# A minibinder against the Type IV secretion protein Rhs from Alphaproteobacteria

Target sequence: MAGRKLTPGETDLARSIYGSQIDYTKVLIFDEKWKFFMPSDRAHAPNGNIYFPGIGGAKYFTDFSAAPLDNKSTFIHEMGHVWQHQRGLNVIVRAALKRNYDYSEVFTTGDYFALGMEQQAEFLSDYYLLKNGVIMPDKPDKSEFDRVMPKVLGGTTAP

Starting binder: MLFAYTRRSSRFARRKLDYLERKVRAFRAEGVDASELFAAIRLLRRRVRRGEDDDYFEALMLLIVAVEEEEAARRARRRAV

This is the structural model for those sequences.
């Protein structure tokens, strides 16, 4: 099945977080899993494209800019892996390592690019939710994320 | 099926990792920077040795795909010459 390009709304949605860091014209969206062994309940972006194979958080939408907020947040998370791919990281190899989503150390270190790849994507998807008024009692205030964001967007030191 | 895979997968995983490591050593001998592939193999061997992590099957399959893609890319570069 051929992938589809981002809609203008999806491009604007991703640009609100990633700015000009991503070449959005190279991104394709699929309504299927990438490989048979991938879970159907998890969206994934192994190769610079994004796969939405299933239900709940992995649900496909023809335009994520019109999707429920949780699905928009998932889209933002996966665009984080697209950005990693476009920076030359081998997302497939690094995804074979044990997954860690706990990015809390970044509020002490200030070093976003030292986070693991899932930590990087999860940080930005949670930031998107915070920007949209979601209350997360187990997370620091949005102001702590705002303090880190200049290093995310202005200081690319990744390989 | 997953539970049966976990028990047999320990032996299968070890043998597959040995095969993948031989492939990756050959890539390095041909000039490929294989440091991330070796690191992934080492870490996955540790997970398999501990025997407690039933999600290492996905990681093994991802690693197989990564090695196969590297092999395909090398073949494509050689044919382009």
């Amino acid at each position: 099945m051929a992938g589809r390009k981002l809609t203008p709304g999806e491009t604007d949605l991703a640009r609100s977080i990633y700015g000009s860091q991503i070449d959005y014209t190279k991104v394709l969206i699929f309504d299927e899993k990438w490989k048979f062994f991938m879970p159907s309940d998890r969206a994934h972006a192994p190769n610079g494209n994004i796969y939405f194979p299933g239900i709940g958080g992995a649900k496909y939408f023809t335009d994520f800019s019109a999707a429920p907020l949780d699905n928009k947040s998932t889209f933002i998370h996966e665009m984080g892996h697209v950005w990693q791919h476009q920076r030359g990281l081998n997302v497939i190899v690094r995804a074979a390592l044990k997954r860690n989503y706990d990015y809390s150390e970044v509020f002490t270190t200030g070093d976003y690019f030292a986070l693991g790849m899932e930590q990087q994507a999860e940080f930005l998807s949670d930031y998107y939710l915070l920007k949209n008024g979601v209350i997360m009692p187990d997370k620091p205030d949005k102001s702590e994320f705002d303090r880190v964001m200049p290093k995310v967007l202005g200081g690319t030191t990744a390989p | 099926m997953l539970f049966a895979y976990t028990r047999r997968s320990s032996r299968f995983a070890r043998r597959k990792l040995d095969y993948l490591e031989r492939k990756v050593r050959a890539f390095r001998a041909e000039g490929v920077d294989a440091s991330e592939l070796f690191a992934a193999i080492r870490l996955l061997r540790r997970r398999v040795r501990r025997g407690e992590d039933d999600d290492y099957f996905e990681a093994l399959m991802l690693l197989i795909v990564a090695v196969e893609e590297e092999e395909a890319a090398r073949r494509a570069r050689r044919r382009a010459v």

Every structure and binding outcome here comes from computation, and none has been measured.

## 1. A66V+E69Y

A66V+E69Y is predicted to reduce affinity, so the starting design remains the incumbent. On binder helix 3, Ala66 grazes target Ile92 and Val93, and Glu69 grazes target Trp34 and Ile92. Larger side chains may crowd this edge, but the variant has no reliable pose to check.

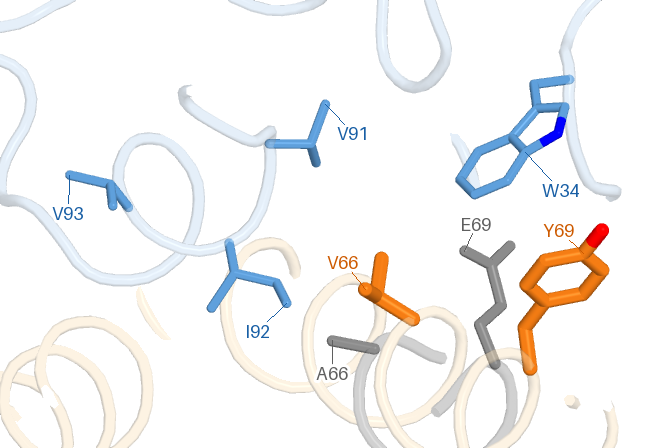
A66V+E69Y near target Trp34, Val91, Ile92 and Val93, with old side chains gray, new ones orange and target residues blue. Here and below, any dashes link polar atoms that lie close in one sampled model; the text goes by what most predictions agree on, which may be fewer bonds.

## 2. R47G+A59Y

In this model, R47G+A59Y leaves the binder worse at binding, and the incumbent stays. Both positions face target Ala96: Arg47, on helix 2, hydrogen-bonds to its backbone, and Ala59, on helix 3, rests against it. No convincing pose emerges. Glycine removes the donor and tyrosine may be too bulky, so either could be responsible.

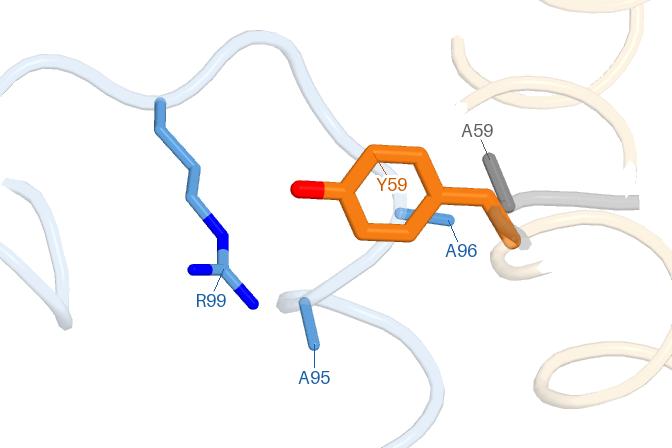
A59Y beside target Ala95, Ala96 and Arg99.

## 3. S10P+V32A

Next comes S10P+V32A, which leaves predicted binding about the same and is not kept. Neither position 10 in helix 1 nor position 32 in a loop holds a steady target contact, before or after. Binder Ala66 settles against target Ile92, to no evident benefit.

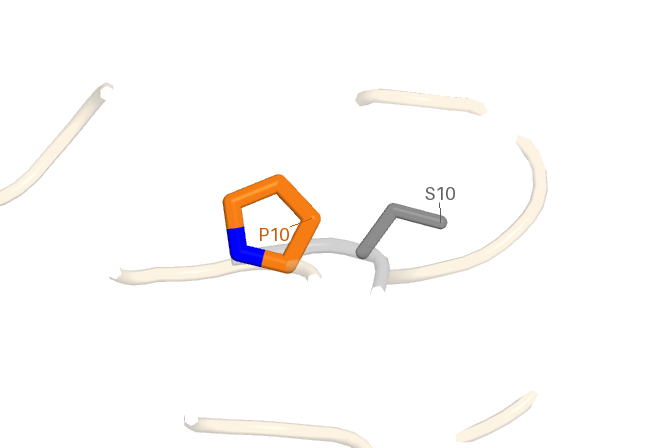
S10P, with no target residue close enough to draw.

## 4. L43E+A59S

Once L43E+A59S is introduced, the binder is predicted to bind far more tightly, and this variant becomes the incumbent. On helix 2, Glu43 lies against target Leu97 as leucine did. Ser59 keeps alanine's packing on target Ala96 and adds a hydrogen bond to its backbone. Binder Leu62 also gains contact with target Trp34, and binder Leu63 with target Ala96.

Serine plausibly suits this spot because it offers a donor with little added bulk, while glutamate may suit the nearby target Lys98 and Arg99. The two contributions cannot be separated.

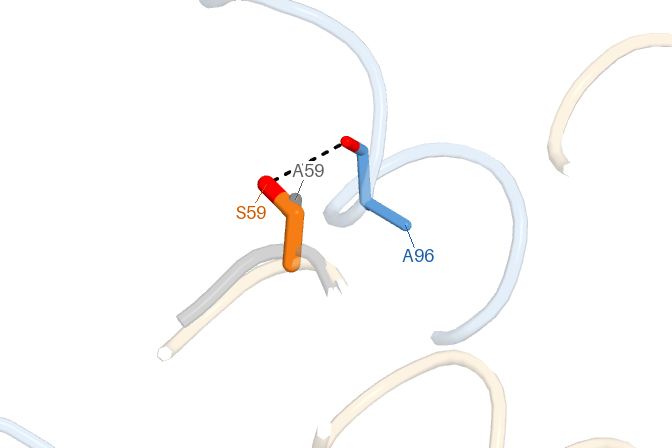
A59S beside target Ala96.

## 5. L62V+V65H

As a result of L62V+V65H, much predicted affinity is lost, and the incumbent stands. Leu62, on helix 3, spans target Trp34, Phe37, Ile92, Ala95 and Ala96, while Val65 meets target Trp34 and Phe37. The variant cannot be placed with confidence. I suspect the shorter valine underfills this hydrophobic patch, or the more polar histidine fits it poorly.

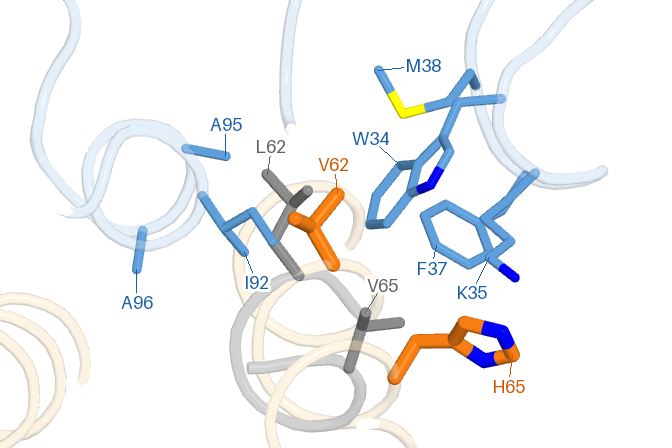
L62V+V65H among target Trp34, Lys35, Phe37, Met38, Ile92, Ala95 and Ala96.

## 6. E36Q+R47Q

Against the incumbent, E36Q+R47Q ranks far lower for predicted binding and is dropped. On helix 2, Glu36 forms a salt bridge with target Arg94, whereas neutral Gln36 only brushes target Val93. Gln47 loses arginine's hydrogen bond to the target Ala96 backbone, and binder Leu63 also leaves that residue.

New packing of binder Glu58 on target Pro39, and binder Ala66 on target Ile92, does not compensate. Glutamine apparently lacks the charge or reach needed at one or both positions.

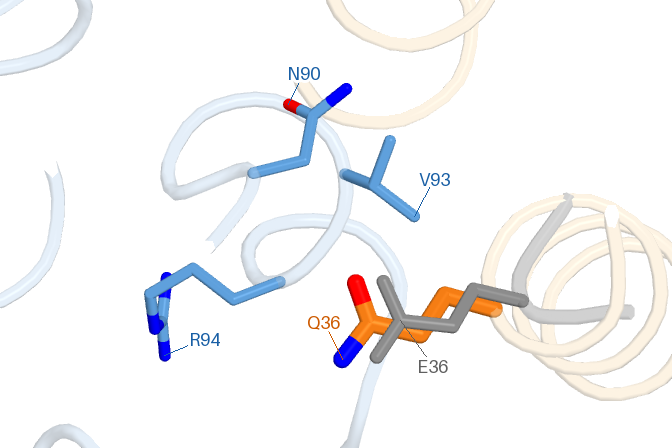
E36Q near target Asn90, Val93 and Arg94.

## 7. R8G+F12Y+R74V

R8G+F12Y+R74V is predicted to enhance affinity and becomes the incumbent. The positions lie in a loop, helix 1 and helix 3, respectively, and none touches the target steadily in either design. Contacts do not explain the gain, though an effect on the binder's fold or overall charge is possible.

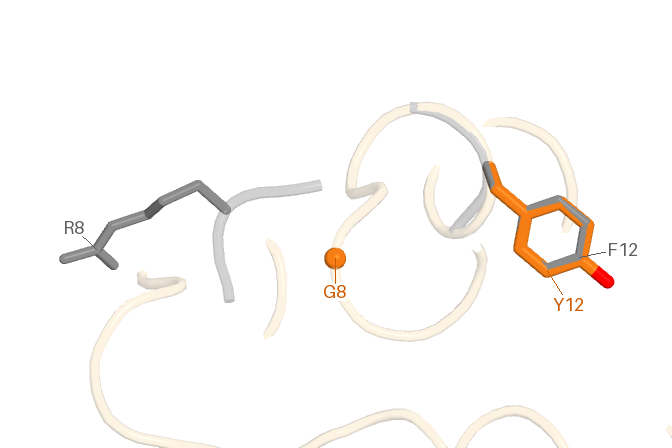
R8G+F12Y, with the old binder laid onto the new pose and no target residue close enough to draw.

## 8. Y12G+E58I

Y12G+E58I appears, in the model, to make binding far worse, so the incumbent is retained. Glu58, on helix 3, packs against target Met38 and forms salt bridges with target Arg42 and Arg99. Ile58 offers only packing on target Pro39. The lost charge pairing is the likelier cause, although glycine at position 12, which makes no steady target contact, could destabilize helix 1.

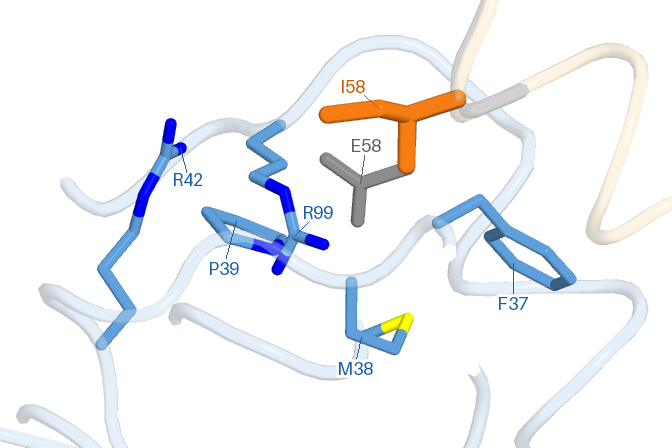
E58I near target Phe37, Met38, Pro39, Arg42 and Arg99.

## 9. E43Q+E58S+A66T

Consider E43Q+E58S+A66T, which badly hurts predicted binding and is discarded. In the incumbent, Glu43 packs on target Leu97 and hydrogen-bonds to the target Lys98 backbone, Glu58 pairs with the two target arginines, and Ala66 skims target Ile92 and Val93. The variant has no dependable pose. Removing two acids from opposite a basic surface may be the trouble, but the branched threonine could contribute.

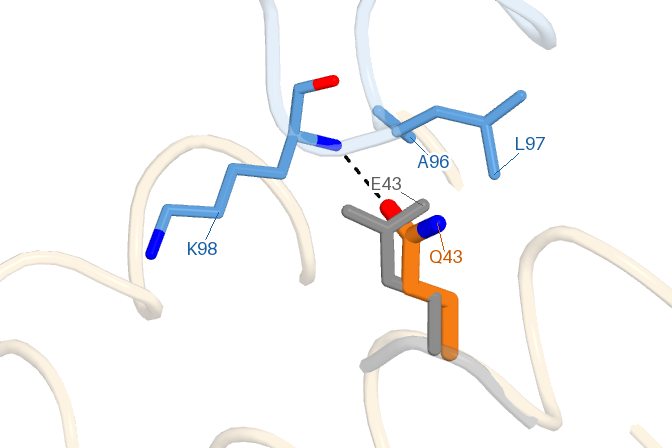
E43Q beside target Ala96, Leu97 and Lys98.

## 10. R14L+V24A

With R14L+V24A in place, the binder is predicted to bind more tightly, and this is the new incumbent. Neither helix 1 position has a steady target contact, before or after. Binder Leu37 actually loses its packing on target Val93, and binder Glu58 its salt bridge to target Arg99, so the contacts leave the gain unexplained.

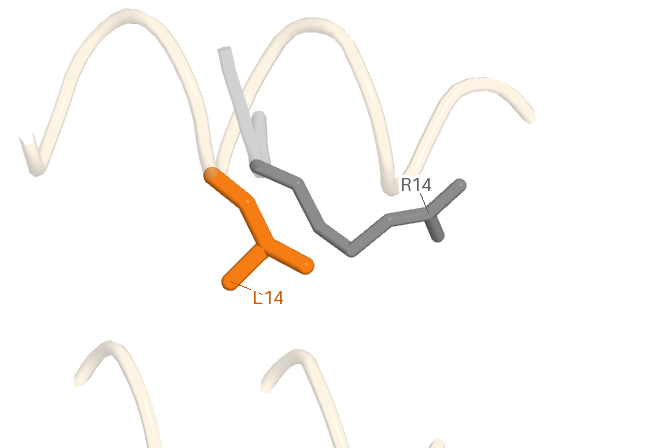
R14L, with no target residue near enough to show.

## 11. E43A+E58H+L63F

E43A+E58H+L63F costs a great deal of predicted affinity and is not carried forward. Alanine cannot supply Glu43's hydrogen bond to target Lys98, and histidine lacks the negative charge that pairs Glu58 with target Arg42. Phenylalanine may overfill the helix 3 spot where Leu63 meets target Val93 and Ala96. With no trustworthy pose, these explanations remain inferences.

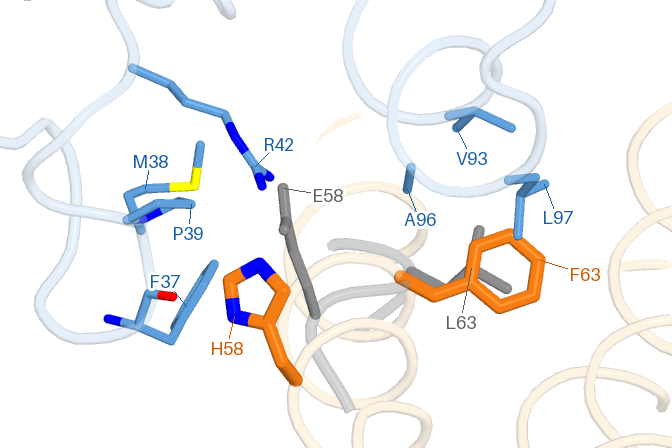
E58H+L63F with target Phe37, Met38, Pro39, Arg42, Val93, Ala96 and Leu97.

## 12. R47Y+L62Q

R47Y+L62Q ranks far below the incumbent in predicted binding and is set aside. The binder adopts a different pose. Tyr47 lies against target Arg99 instead of bonding to target Ala96. Gln62 leaves leucine's hydrophobic patch for target Pro46, His81 and Met117, hydrogen-bonding to His81. These contacts probably reflect a displaced binder that has lost its original anchors.

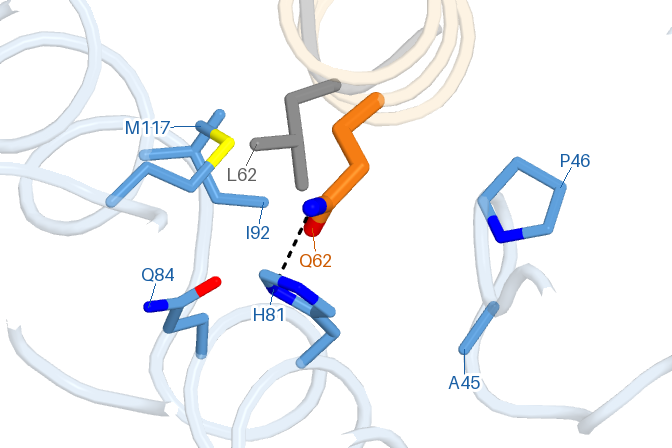
L62Q with target Ala45, Pro46, His81, Gln84, Ile92 and Met117, the old binder laid onto the new pose.

## 13. E43W+D55Y+M61V

The prediction for E43W+D55Y+M61V is sharply reduced affinity, leaving the incumbent in place. Tryptophan replaces the acid that contacts target Leu97 and Lys98, and tyrosine replaces a loop aspartate that grazes target Arg99. On helix 3, valine may lack the reach of Met61, which lies across target Phe36 and Phe37. No pose is reliable enough to apportion the loss.

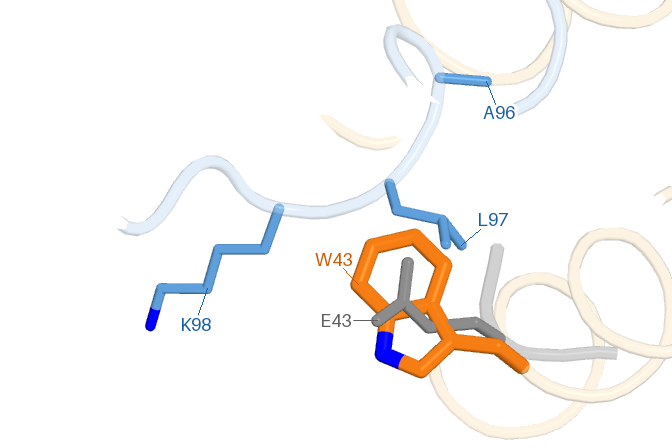
E43W beside target Ala96, Leu97 and Lys98.

## 14. E43Y+E58L+E69I

In this model, E43Y+E58L+E69I leaves a much poorer binder, and the incumbent holds. Tyr43 packs on target Leu97 and Lys98 but loses the backbone hydrogen bond. Leu58 trades the salt bridge to target Arg42 for packing on target Phe37, Met38 and Pro39, while Ile69 merely grazes target Ile92.

Binder Glu36 and Ala40 gain packing on target Arg94 and Leu97, respectively, but binder Arg47 and Leu62 both lose target Ala96. Extra nonpolar contact seems a poor substitute for the polar interactions.

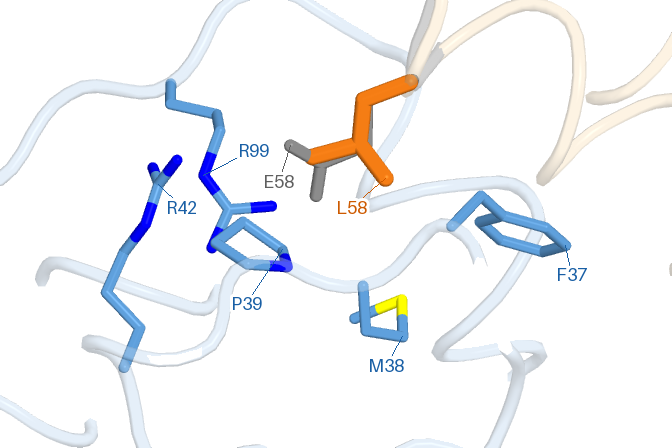
E58L near target Phe37, Met38, Pro39, Arg42 and Arg99.

## 15. R47Y+L62I+V65W

Take R47Y+L62I+V65W, which severely hurts predicted binding and is rejected. It replaces Arg47, the donor to target Ala96, along with Leu62 and Val65, which flank target Phe37. No confident placement results. Isoleucine and tryptophan are both hydrophobic, so shape may matter here, although losing the arginine is also a plausible cause.

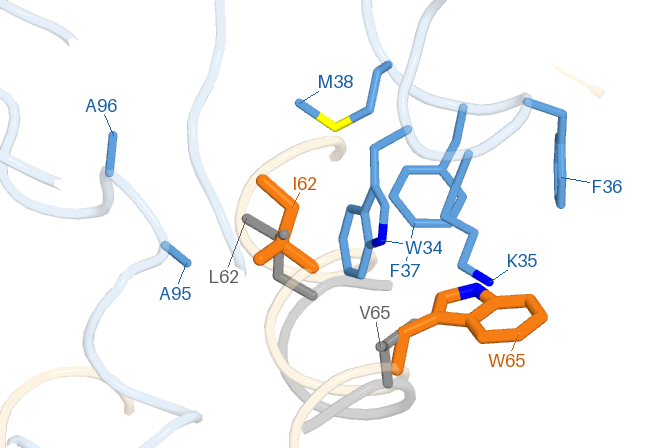
L62I+V65W among target Trp34, Lys35, Phe36, Phe37, Met38, Ala95 and Ala96.

## 16. L37F+E43Q+E69P

Once L37F+E43Q+E69P is introduced, predicted binding weakens, and the incumbent stays. On helix 2, Phe37 packs against target Val93, which leucine only brushed, and Gln43 keeps glutamate's contacts with target Leu97 and Lys98. Binder Glu36 gains packing on target Arg94, and binder Glu70 a hydrogen bond to target Asn90.

Pro69 gives up only faint contacts with target Trp34 and Ile92, so the contacts hardly explain the decline. Proline may distort helix 3, or the charge at position 43 may matter.

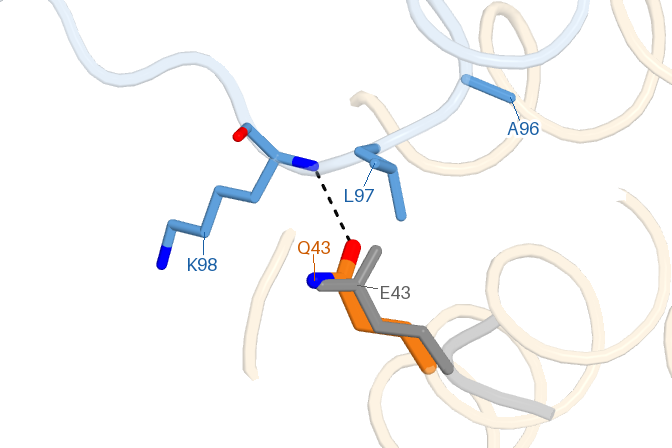
E43Q alongside target Ala96, Leu97 and Lys98.

## The final design

The best design is variant 10, which carries R8G+F12Y+R14L+V24A+L43E+A59S+R74V. It has a confidently modelled interface and is predicted to bind far better than the start.

Final binder: MLFAYTRGSSRYALRKLDYLERKARAFRAEGVDASELFAAIRELRRRVRRGEDDDYFESLMLLIVAVEEEEAAVRARRRAV

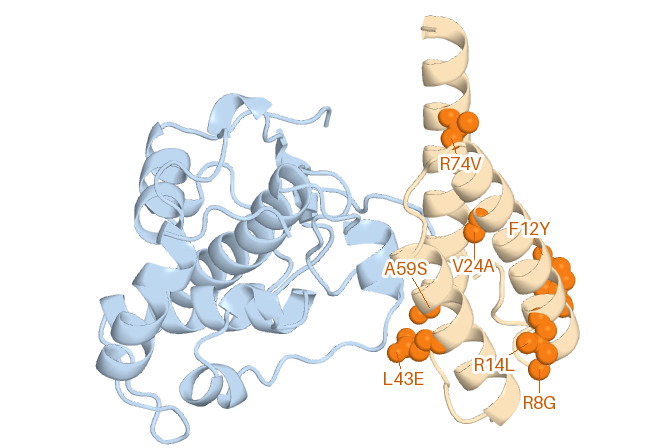
The final complex, with the target pale blue, the binder pale orange and side chains that differ from the start as orange spheres.

## What this target wants

The predictions favor a hydrophobic face on binder helix 3. Met61 covers target Phe36 and Phe37, Leu62 bridges target Phe37, Ile92, Ala95 and Ala96, and Leu63 meets target Val93 and Ala96. Val65 sits against target Trp34, Lys35 and Phe37, with a small Ala66 beside target Ile92.

Around that face, they favor acids and hydrogen-bond donors. Binder Glu36 pairs with target Arg94, and binder Glu58 with target Arg42. Binder Arg47 and the compact Ser59 bond to the target Ala96 backbone, while binder Glu43 packs on target Leu97 and bonds to the Lys98 backbone.

They argue against removing those acids or Arg47, adding bulk at binder positions 59, 63, 65 or 66, reshaping Met61 or Leu62, and putting proline in helix 3. Because every variant combined substitutions, these preferences are inferred from groups of changes rather than established one position at a time.